# Tuning a minibinder against a DUF3572 protein

The starting design is a helical minibinder of 93 residues that rests its second and third helices against a DUF3572 domain-containing protein from Pseudomonadota. Nothing here is measured in a lab: every structure and every outcome is a computer prediction.

Target sequence, possibly one domain of the protein: MTMPAKVTSKTAEILALKGLAFLANSDGPLDRFMALSGAGADDLRDRAGEPEFLAAVMDFLMSDEDLLMAFCDEASIDPRDVQMARMALPGA

Starting design: SMGDYREAARIAREVAEAAKGVKDPSIRGLLEFLAEKILKKVRIIEESDDPEEKRDAREMLVAYATIAVKYLRKVGLHRLADRLQRVANRAAA

The predicted pose of the binder on its target:
């Protein structure tokens, strides 16, 4: 993810998917997201490409500053780019 | 490298096959879905002439693989999970 002025819905979708993978790669965070959102493995399968689901993933990341900063550090992106990507998804 | 992506595809086919034996139908369906997504992204990387499309496909492949590793481990398919994790790490480099 580069400069905010270049964020598209496709770029935001990819960033949200990377966020979901980041949550899966650590003990606990994905399970917590799934519990809070009422989502199960079926929802990951059925909704992984759904903009509203991806927006929920981004909201979860943005709700926990330590988690957000860890994600941004691993992905080598500015936290402001996460905010801009969220704006490219529904319900912003 | 291209060799890493082809290895990811081979592992994804093994994941799809192993998923048939997974008793939890939700996890079975998710693993089958993720395996198919990995295969699709490998085909894009192999066939596309657009560097940006190939980069995006690589990033999505790595993401799908990472999620699959978690669920493979959850259902006890640890050797397959380890193999997929290693190729995902190489593909991400």
């Amino acid at each position: 993810m580069t400069m905010p002025a270049k964020v598209t819905s496709k770029t935001a979708e990819i960033l949200a998917l990377k966020g979901l993978a980041f949550l899966a790669n650590s003990d606990g965070p994905l399970d917590r997201f799934m519990a809070l959102s009422g989502a199960g493995a079926d929802d990951l399968r059925d909704r992984a490409g759904e903009p509203e689901f991806l927006a929920a993933v981004m909201d979860f990341l943005m709700s926990d500053e330590d988690l957000l900063m860890a994600f941004c550090d691993e992905a080598s992106i500015d936290p402001r780019d996460v905010q801009m990507a969220r704006m490219a998804l529904p319900g912003a | 490298s291209m060799g890493d992506y082809r290895e990811a595809a081979r592992i994804a086919r093994e994941v799809a096959e192993a998923a048939k034996g997974v008793k939890d139908p939700s996890i079975r369906g998710l693993l089958e879905f993720l395996a198919e997504k990995i295969l699709k992204k490998v085909r894009i990387i192999e066939e596309s002439d657009d560097p940006e499309e190939k980069r995006d496909a690589r990033e999505m492949l790595v993401a799908y693989a990472t999620i699959a590793v978690k669920y493979l481990r959850k259902v006890g398919l640890h050797r397959l999970a380890d193999r997929l994790q290693r190729v995902a790490n190489r593909a991400a480099a």

Binder helix 3 supplies most of the interface. Its middle covers a nonpolar patch formed by target Ile14, Leu17, Leu20 and Ala21, flanked by salt bridges to target Lys10 and Asp31. Binder helix 2 lies against the target region from Ala41 to Ala48. Each step alters the running best, which at first is this design.

## Step 1

Q: Binder Ile67, in helix 3, sits against target Leu20 and Ala21. What does p.Ile67Phe do?

A: The variant is predicted to bind far more weakly and is dropped. No reliable binding arrangement emerges, possibly because a rigid aromatic ring needs more room than these closely packed helices allow.

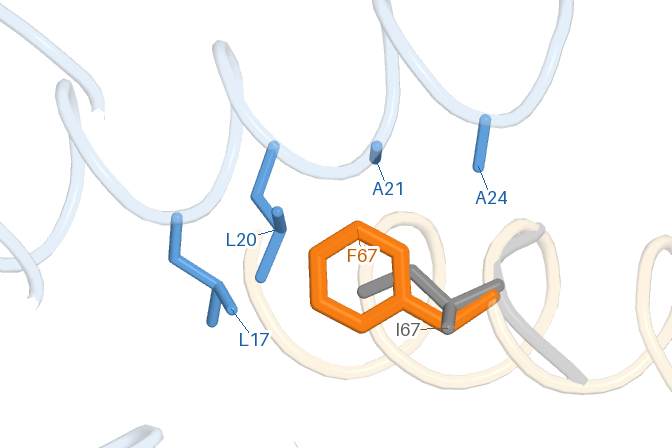
The p.Ile67Phe variant is laid onto the earlier pose near target Leu17, Leu20, Ala21 and Ala24, with the old side chain gray, the new one orange and target residues blue. Throughout, dashed lines are the polar contacts of just the one model drawn; the text counts only contacts that most of the models share.

## Step 2

Q: How does p.Ile67Gln fare, putting a flexible amide where isoleucine meets target Leu20 and Ala21?

A: The modelled interface deteriorates sharply, leaving the binder's placement uncertain, so Ile67 stays. Burying a polar group on this nonpolar patch is probably costly, which suggests that chemistry matters here as well as size.

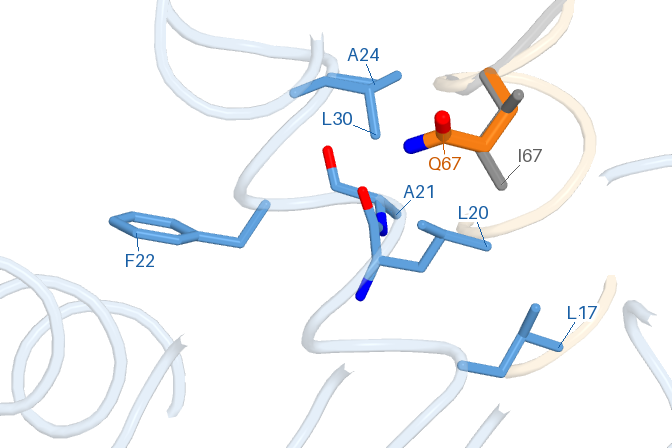
The p.Ile67Gln variant is overlaid on the earlier pose beside target Leu17, Leu20, Ala21 and Ala24.

## Step 3

Q: In binder helix 3, Tyr64 touches target Leu17, while Lys70 lies along target Ala24 and Leu30 and pairs with target Asp31. What follows from p.Tyr64Arg + p.Lys70Arg?

A: Predicted binding is much worse, with no dependable pose, and neither substitution is kept. Position 70 retains its charge, so the new charge beside target Leu17 is a plausible cause, but the two effects cannot be separated.

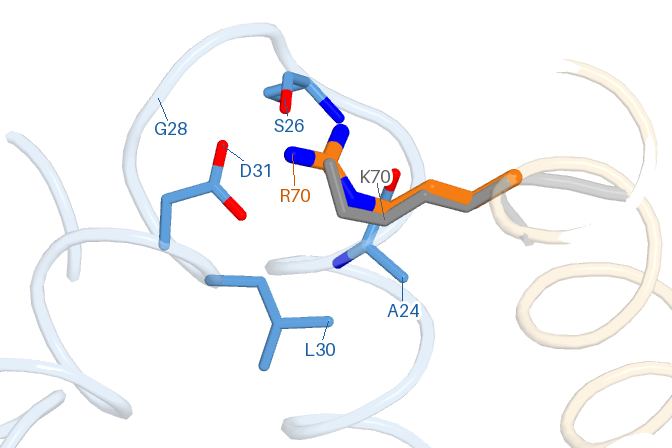
The p.Lys70Arg substitution is placed on the earlier pose near target Ala24, Leu30 and Asp31.

## Step 4

Q: Binder Leu30, in helix 2, contacts target Ala41, Leu44 and Arg45, and binder Ile67 contacts target Leu20 and Ala21. What about p.Leu30Phe + p.Ile67Phe?

A: This pair is predicted to bind far worse and is discarded. The binder finds no clear seat, but Phe67 does that alone, so little can be learned about position 30.

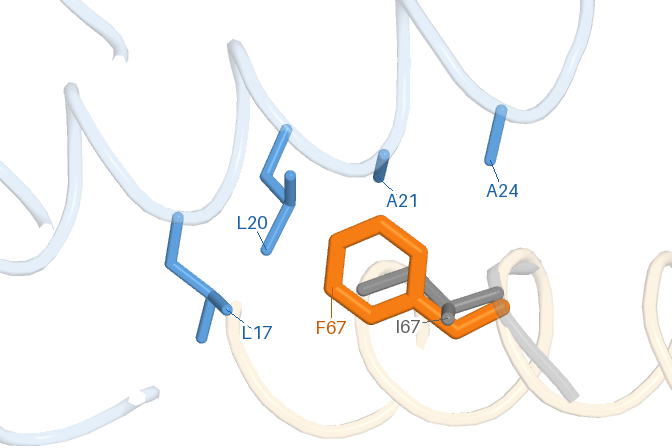
The p.Ile67Phe substitution appears on the earlier pose among target Leu17, Leu20, Ala21 and Ala24.

## Step 5

Q: Early in binder helix 3, Asp56 forms a salt bridge with target Lys10 and touches target Ile14, while Met60 covers target Ile14 and Leu17. What comes of p.Asp56Ile + p.Met60Trp?

A: The modelled interface deteriorates greatly, and the running best stands. There is no trustworthy pose to inspect. The lost charge pair, the bulk of tryptophan or both could be responsible.

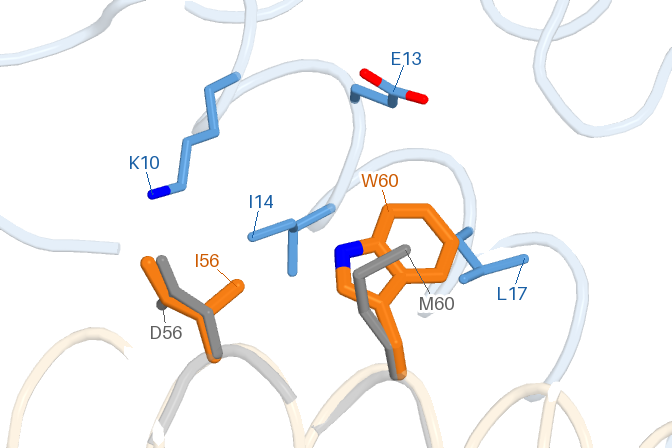
The p.Asp56Ile + p.Met60Trp variant is laid onto the earlier pose by target Lys10, Glu13, Ile14 and Leu17.

## Step 6

Q: Binder Ala63, in helix 3, touches target Leu17, and binder Lys70 meets target Ala24, Leu30 and Asp31. How does p.Ala63Leu + p.Lys70Gln fare?

A: Much weaker binding is predicted, without a settled placement, and the pair is rejected. Leucine may crowd a space suited to alanine, and neutral glutamine cannot form a salt bridge, but neither change is tested alone.

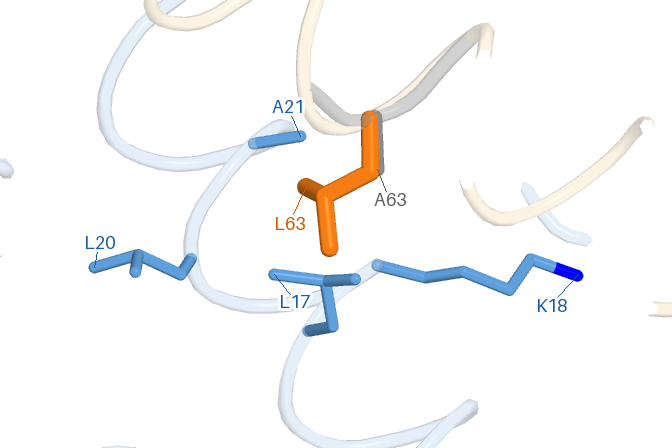
The p.Ala63Leu substitution is overlaid on the earlier pose near target Leu17, Lys18, Leu20 and Ala21.

## Step 7

Q: Binder Phe33, in helix 2, rests on target Arg45 and Ala48, and binder Ile67 on target Leu20 and Ala21. What does p.Phe33Leu + p.Ile67Arg do?

A: It is predicted to bind far more weakly and is set aside. No convincing complex forms. A charge in the nonpolar center seems the likelier problem, though losing the ring may contribute.

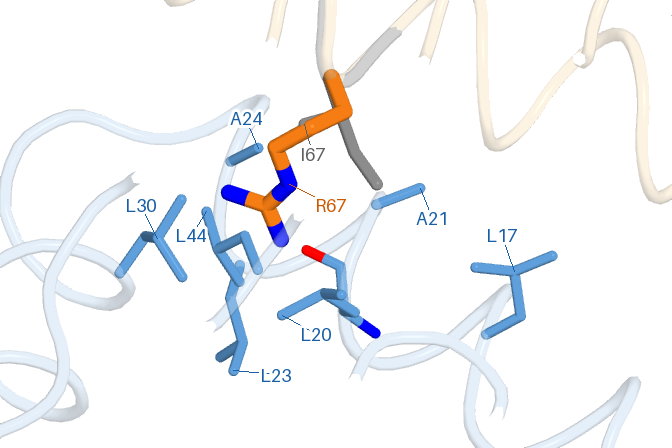
The p.Ile67Arg substitution is set on the earlier pose amid target Leu17, Leu20, Ala21 and Leu44.

## Step 8

Q: Binder Ala63 touches target Leu17, and binder Lys74, farther along helix 3, pairs with target Asp31. What follows from p.Ala63Met + p.Lys74Tyr?

A: Predicted binding is far worse and the pose is unresolved, so both original residues stay. As in step 6, a larger residue at 63 accompanies the loss of a lysine, and either crowding or lost attraction could explain the result.

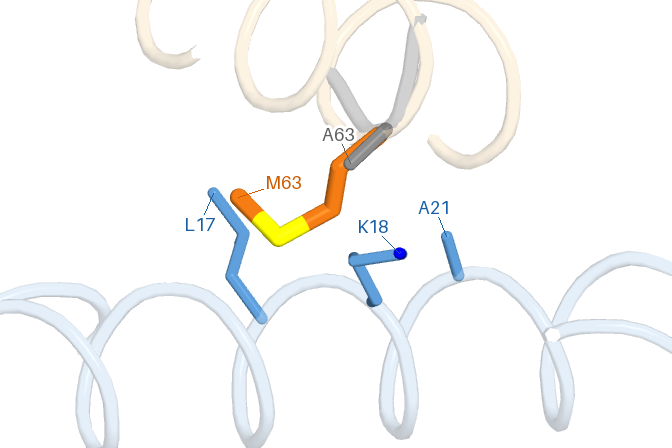
The p.Ala63Met substitution is laid onto the earlier pose beside target Leu17, Lys18 and Ala21.

## Step 9

Q: Binder Asp56 engages target Lys10 and Ile14, while binder Tyr71, also in helix 3, leans on target Leu30 and Leu44. What about p.Asp56Asn + p.Tyr71Ile?

A: The variant is predicted to bind about as well and is not adopted. It sits differently, with binder Asn56 only grazing target Lys10 and binder Ile71 now against target Ala21. The new arrangement may offset the lost contacts, so the tie does not show that they are dispensable in the original pose.

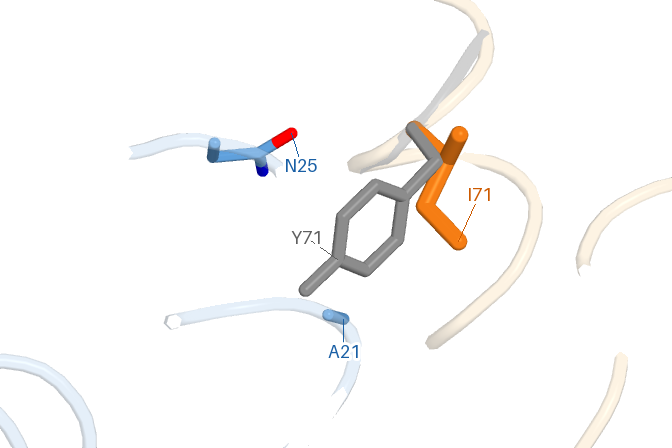
The p.Tyr71Ile substitution is shown near target Ala21 and Asn25, with the old binder laid onto the new pose.

## Step 10

Q: Binder Glu59, in helix 3, brushes target Ile14 and Lys18, and binder Lys70 lies on target Ala24 and Leu30 while pairing with target Asp31. What comes of p.Glu59Ala + p.Lys70His?

A: The modelled interface improves greatly, and this becomes the running best. Binder Ala59 only skims target Lys18. Binder His70 keeps the packing against target Ala24 and Leu30 and trades the salt bridge to target Asp31 for a hydrogen bond. A compact ring may combine these roles with less flexibility than lysine, but the gain belongs to the pair.

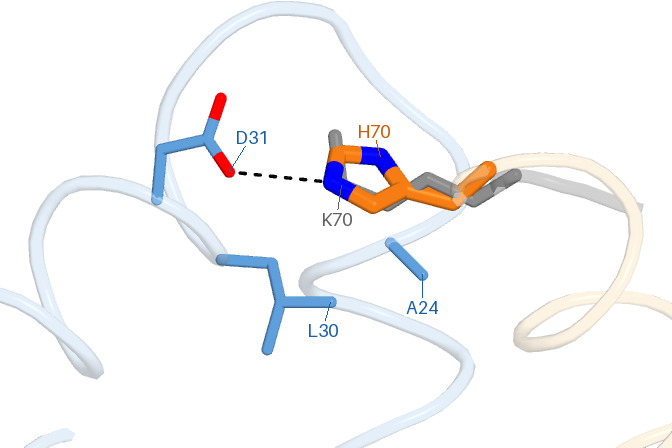
The p.Lys70His substitution is shown with target Ala24, Leu30 and Asp31.

## Step 11

Q: In the running best, binder Ser26 in helix 2 touches target Asp42, and binder His70 meets target Ala24, Leu30 and Asp31. How does p.Ser26Arg + p.His70Ser fare?

A: It is predicted to bind worse, so Ser26 and His70 remain. The binder shifts: its Arg26 reaches target Leu30, Ala41 and Leu44 and pairs with target Asp31, while its Ser70 hardly reaches target Ala21 and Asn25. The new salt bridge apparently does not make up for what is lost.

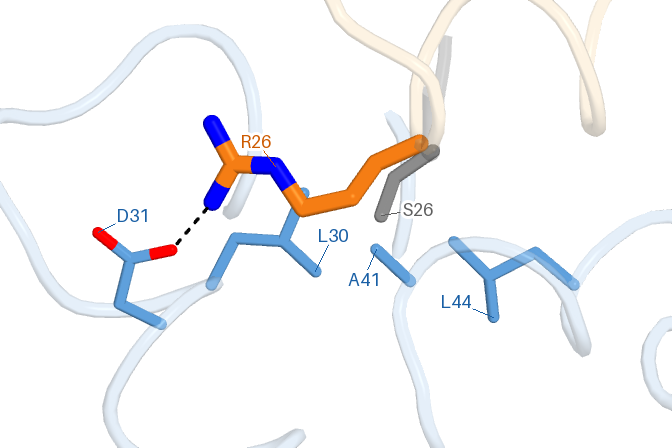
The p.Ser26Arg substitution appears with target Leu30, Asp31, Ala41 and Leu44, with the old binder laid onto the new pose.

## Step 12

Q: Binder Gln85, in helix 4, makes only glancing contact with target Asn25. What does p.Gln85Lys do?

A: Predicted binding is essentially unchanged, and Gln85 stays. The lysine gains a hydrogen bond to target Asn25, but at the rim of an interface, competition from water probably makes such a bond worth little.

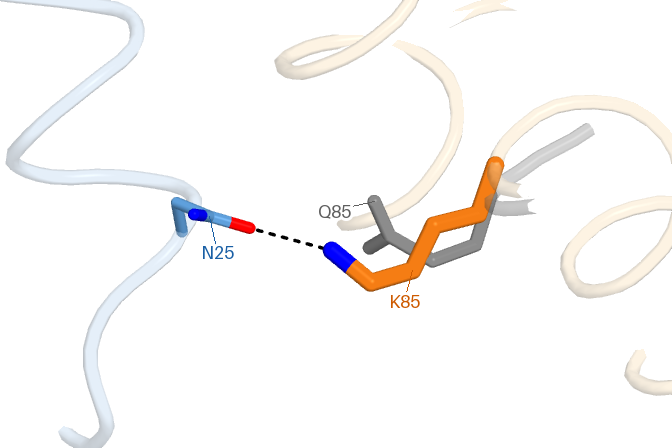
The p.Gln85Lys substitution is shown beside target Asn25.

## Step 13

Q: Binder Ser26 touches target Asp42, and binder Ile67 still sits on target Leu20 and Ala21. What follows from p.Ser26Asn + p.Ile67Phe?

A: The modelled interface deteriorates severely, with no reliable placement, and the pair is dropped. This matches the earlier Phe67 variants and leaves the effect of Asn26 unknown.

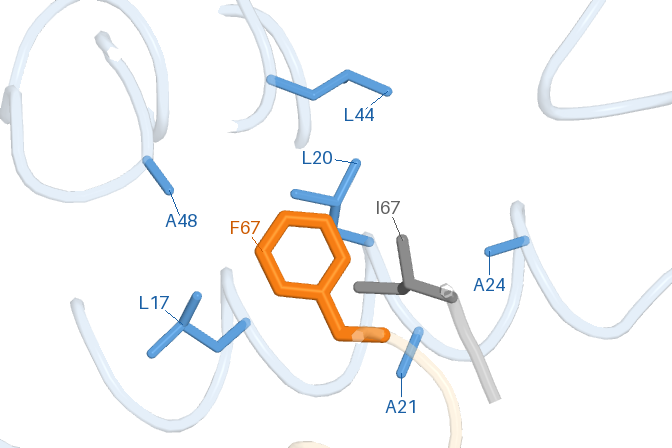
The p.Ile67Phe substitution is shown among target Leu17, Leu20, Ala21, Ala24, Leu44 and Ala48.

## Step 14

Q: Binder Thr66, in helix 3, lies against target Ala21 and Asn25. What about p.Thr66Ile?

A: The design is predicted to bind more tightly and becomes the running best. Ile66 touches the same two target residues. It keeps threonine's branched shape but replaces the hydroxyl with an ethyl group, which probably extends the nonpolar packing next to binder Ile67.

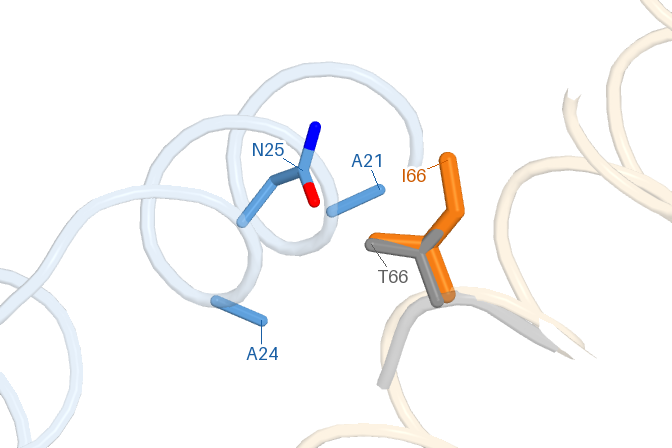
The p.Thr66Ile substitution appears with target Ala21, Ala24 and Asn25.

## Step 15

Q: Binder Gln85 still only brushes target Asn25. What comes of p.Gln85Phe?

A: The modelled interface holds level, so the substitution is not kept. The ring also scarcely reaches target Asn25. Together with the lysine result, this suggests that the position is too peripheral to matter much.

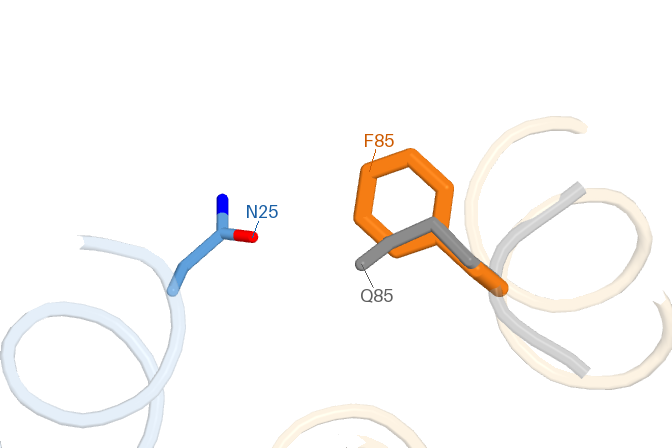
The p.Gln85Phe substitution is shown next to target Asn25.

## Step 16

Q: In the running best, binder Phe33 rests on target Arg45. How does p.Phe33Trp fare?

A: It is predicted to bind about equally well, and Phe33 stays. Tryptophan touches target Ala48 as well as Arg45, so the site seems to have room for a larger ring without rewarding it.

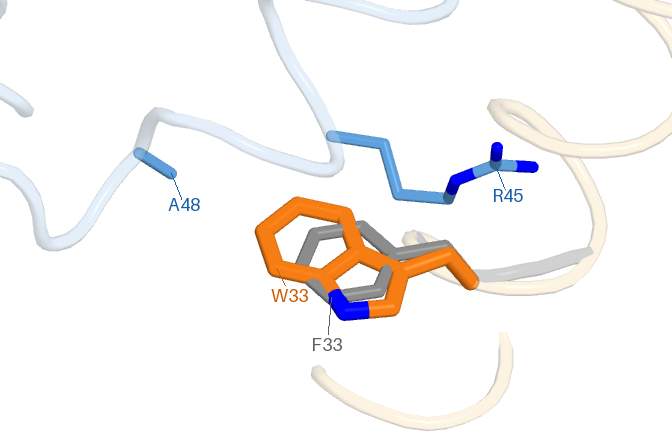
The p.Phe33Trp substitution is shown with target Arg45 and Ala48.

## Step 17

Q: Binder Ile67 contacts target Leu20 and Ala21. What does p.Ile67Arg do on its own?

A: Far weaker binding is predicted, with no credible pose, and Ile67 is retained. Arginine alone is enough to cause the loss, probably because its long, charged side chain suits this nonpolar patch poorly.

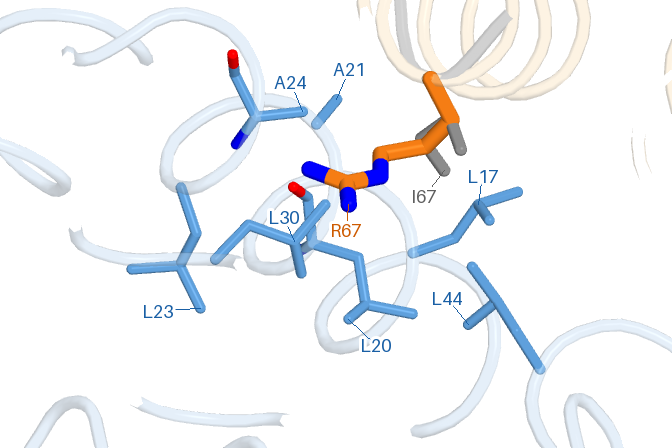
The p.Ile67Arg variant is overlaid on the earlier pose near target Leu17, Leu20, Ala21 and Leu44.

## Step 18

Q: Binder Met60 covers target Ile14 and Leu17. What follows from p.Met60Ile?

A: The variant is predicted to bind better and becomes the running best. Ile60 has the same target partners, so the contacts alone do not explain the gain. A less flexible side chain may give up less freedom on binding.

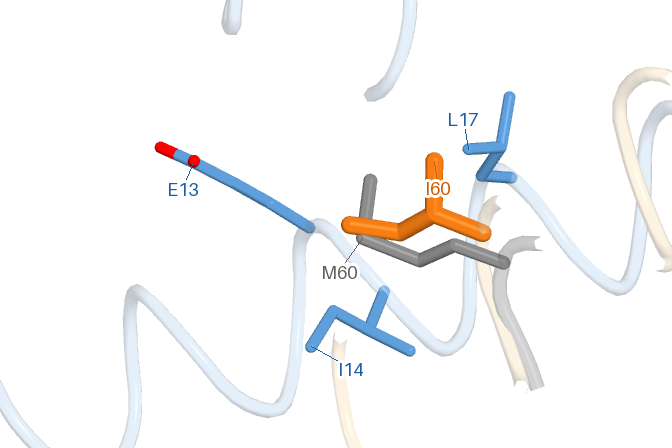
The p.Met60Ile substitution appears beside target Glu13, Ile14 and Leu17.

## What this target wants from a binder

The best design overall carries p.Glu59Ala + p.Met60Ile + p.Thr66Ile + p.Lys70His. It is predicted to bind far better than the starting design, and its interface is modelled with confidence.

Final design: SMGDYREAARIAREVAEAAKGVKDPSIRGLLEFLAEKILKKVRIIEESDDPEEKRDARAILVAYAIIAVHYLRKVGLHRLADRLQRVANRAAA

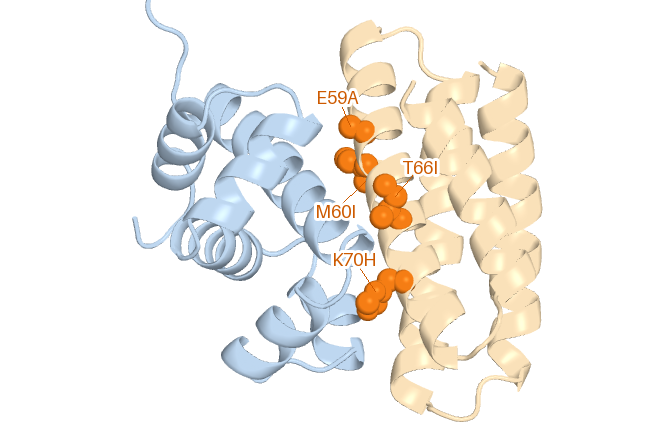
The whole final complex shows the target in pale blue and the binder in pale orange, with side chains that differ from the start as orange spheres.

The predictions favor a compact nonpolar core on binder helix 3: Ile60 on target Ile14 and Leu17, Ile66 on target Ala21 and Asn25, and Ile67 on target Leu20 and Ala21. Binder Ala63 and Tyr64 add to the cover of target Leu17.

Polar contacts flank this core in the favored design. Binder Asp56 pairs with target Lys10, and binder Lys74 with target Asp31. Binder His70, whose benefit is seen only together with Ala59, hydrogen-bonds to target Asp31 and the backbone of target Ala24. On binder helix 2, Ser26 hydrogen-bonds to target Asp42, Leu30 fits against target Ala41, Leu44 and Arg45, and either phenylalanine or tryptophan at 33 covers target Arg45. Binder position 85 appears to offer little.

Above all, the predictions argue against replacing binder Ile67 with an aromatic, polar or charged side chain. They also suggest caution with larger residues at binder position 63, tryptophan at 60 and arginine at 64, though those warnings rest only on paired substitutions.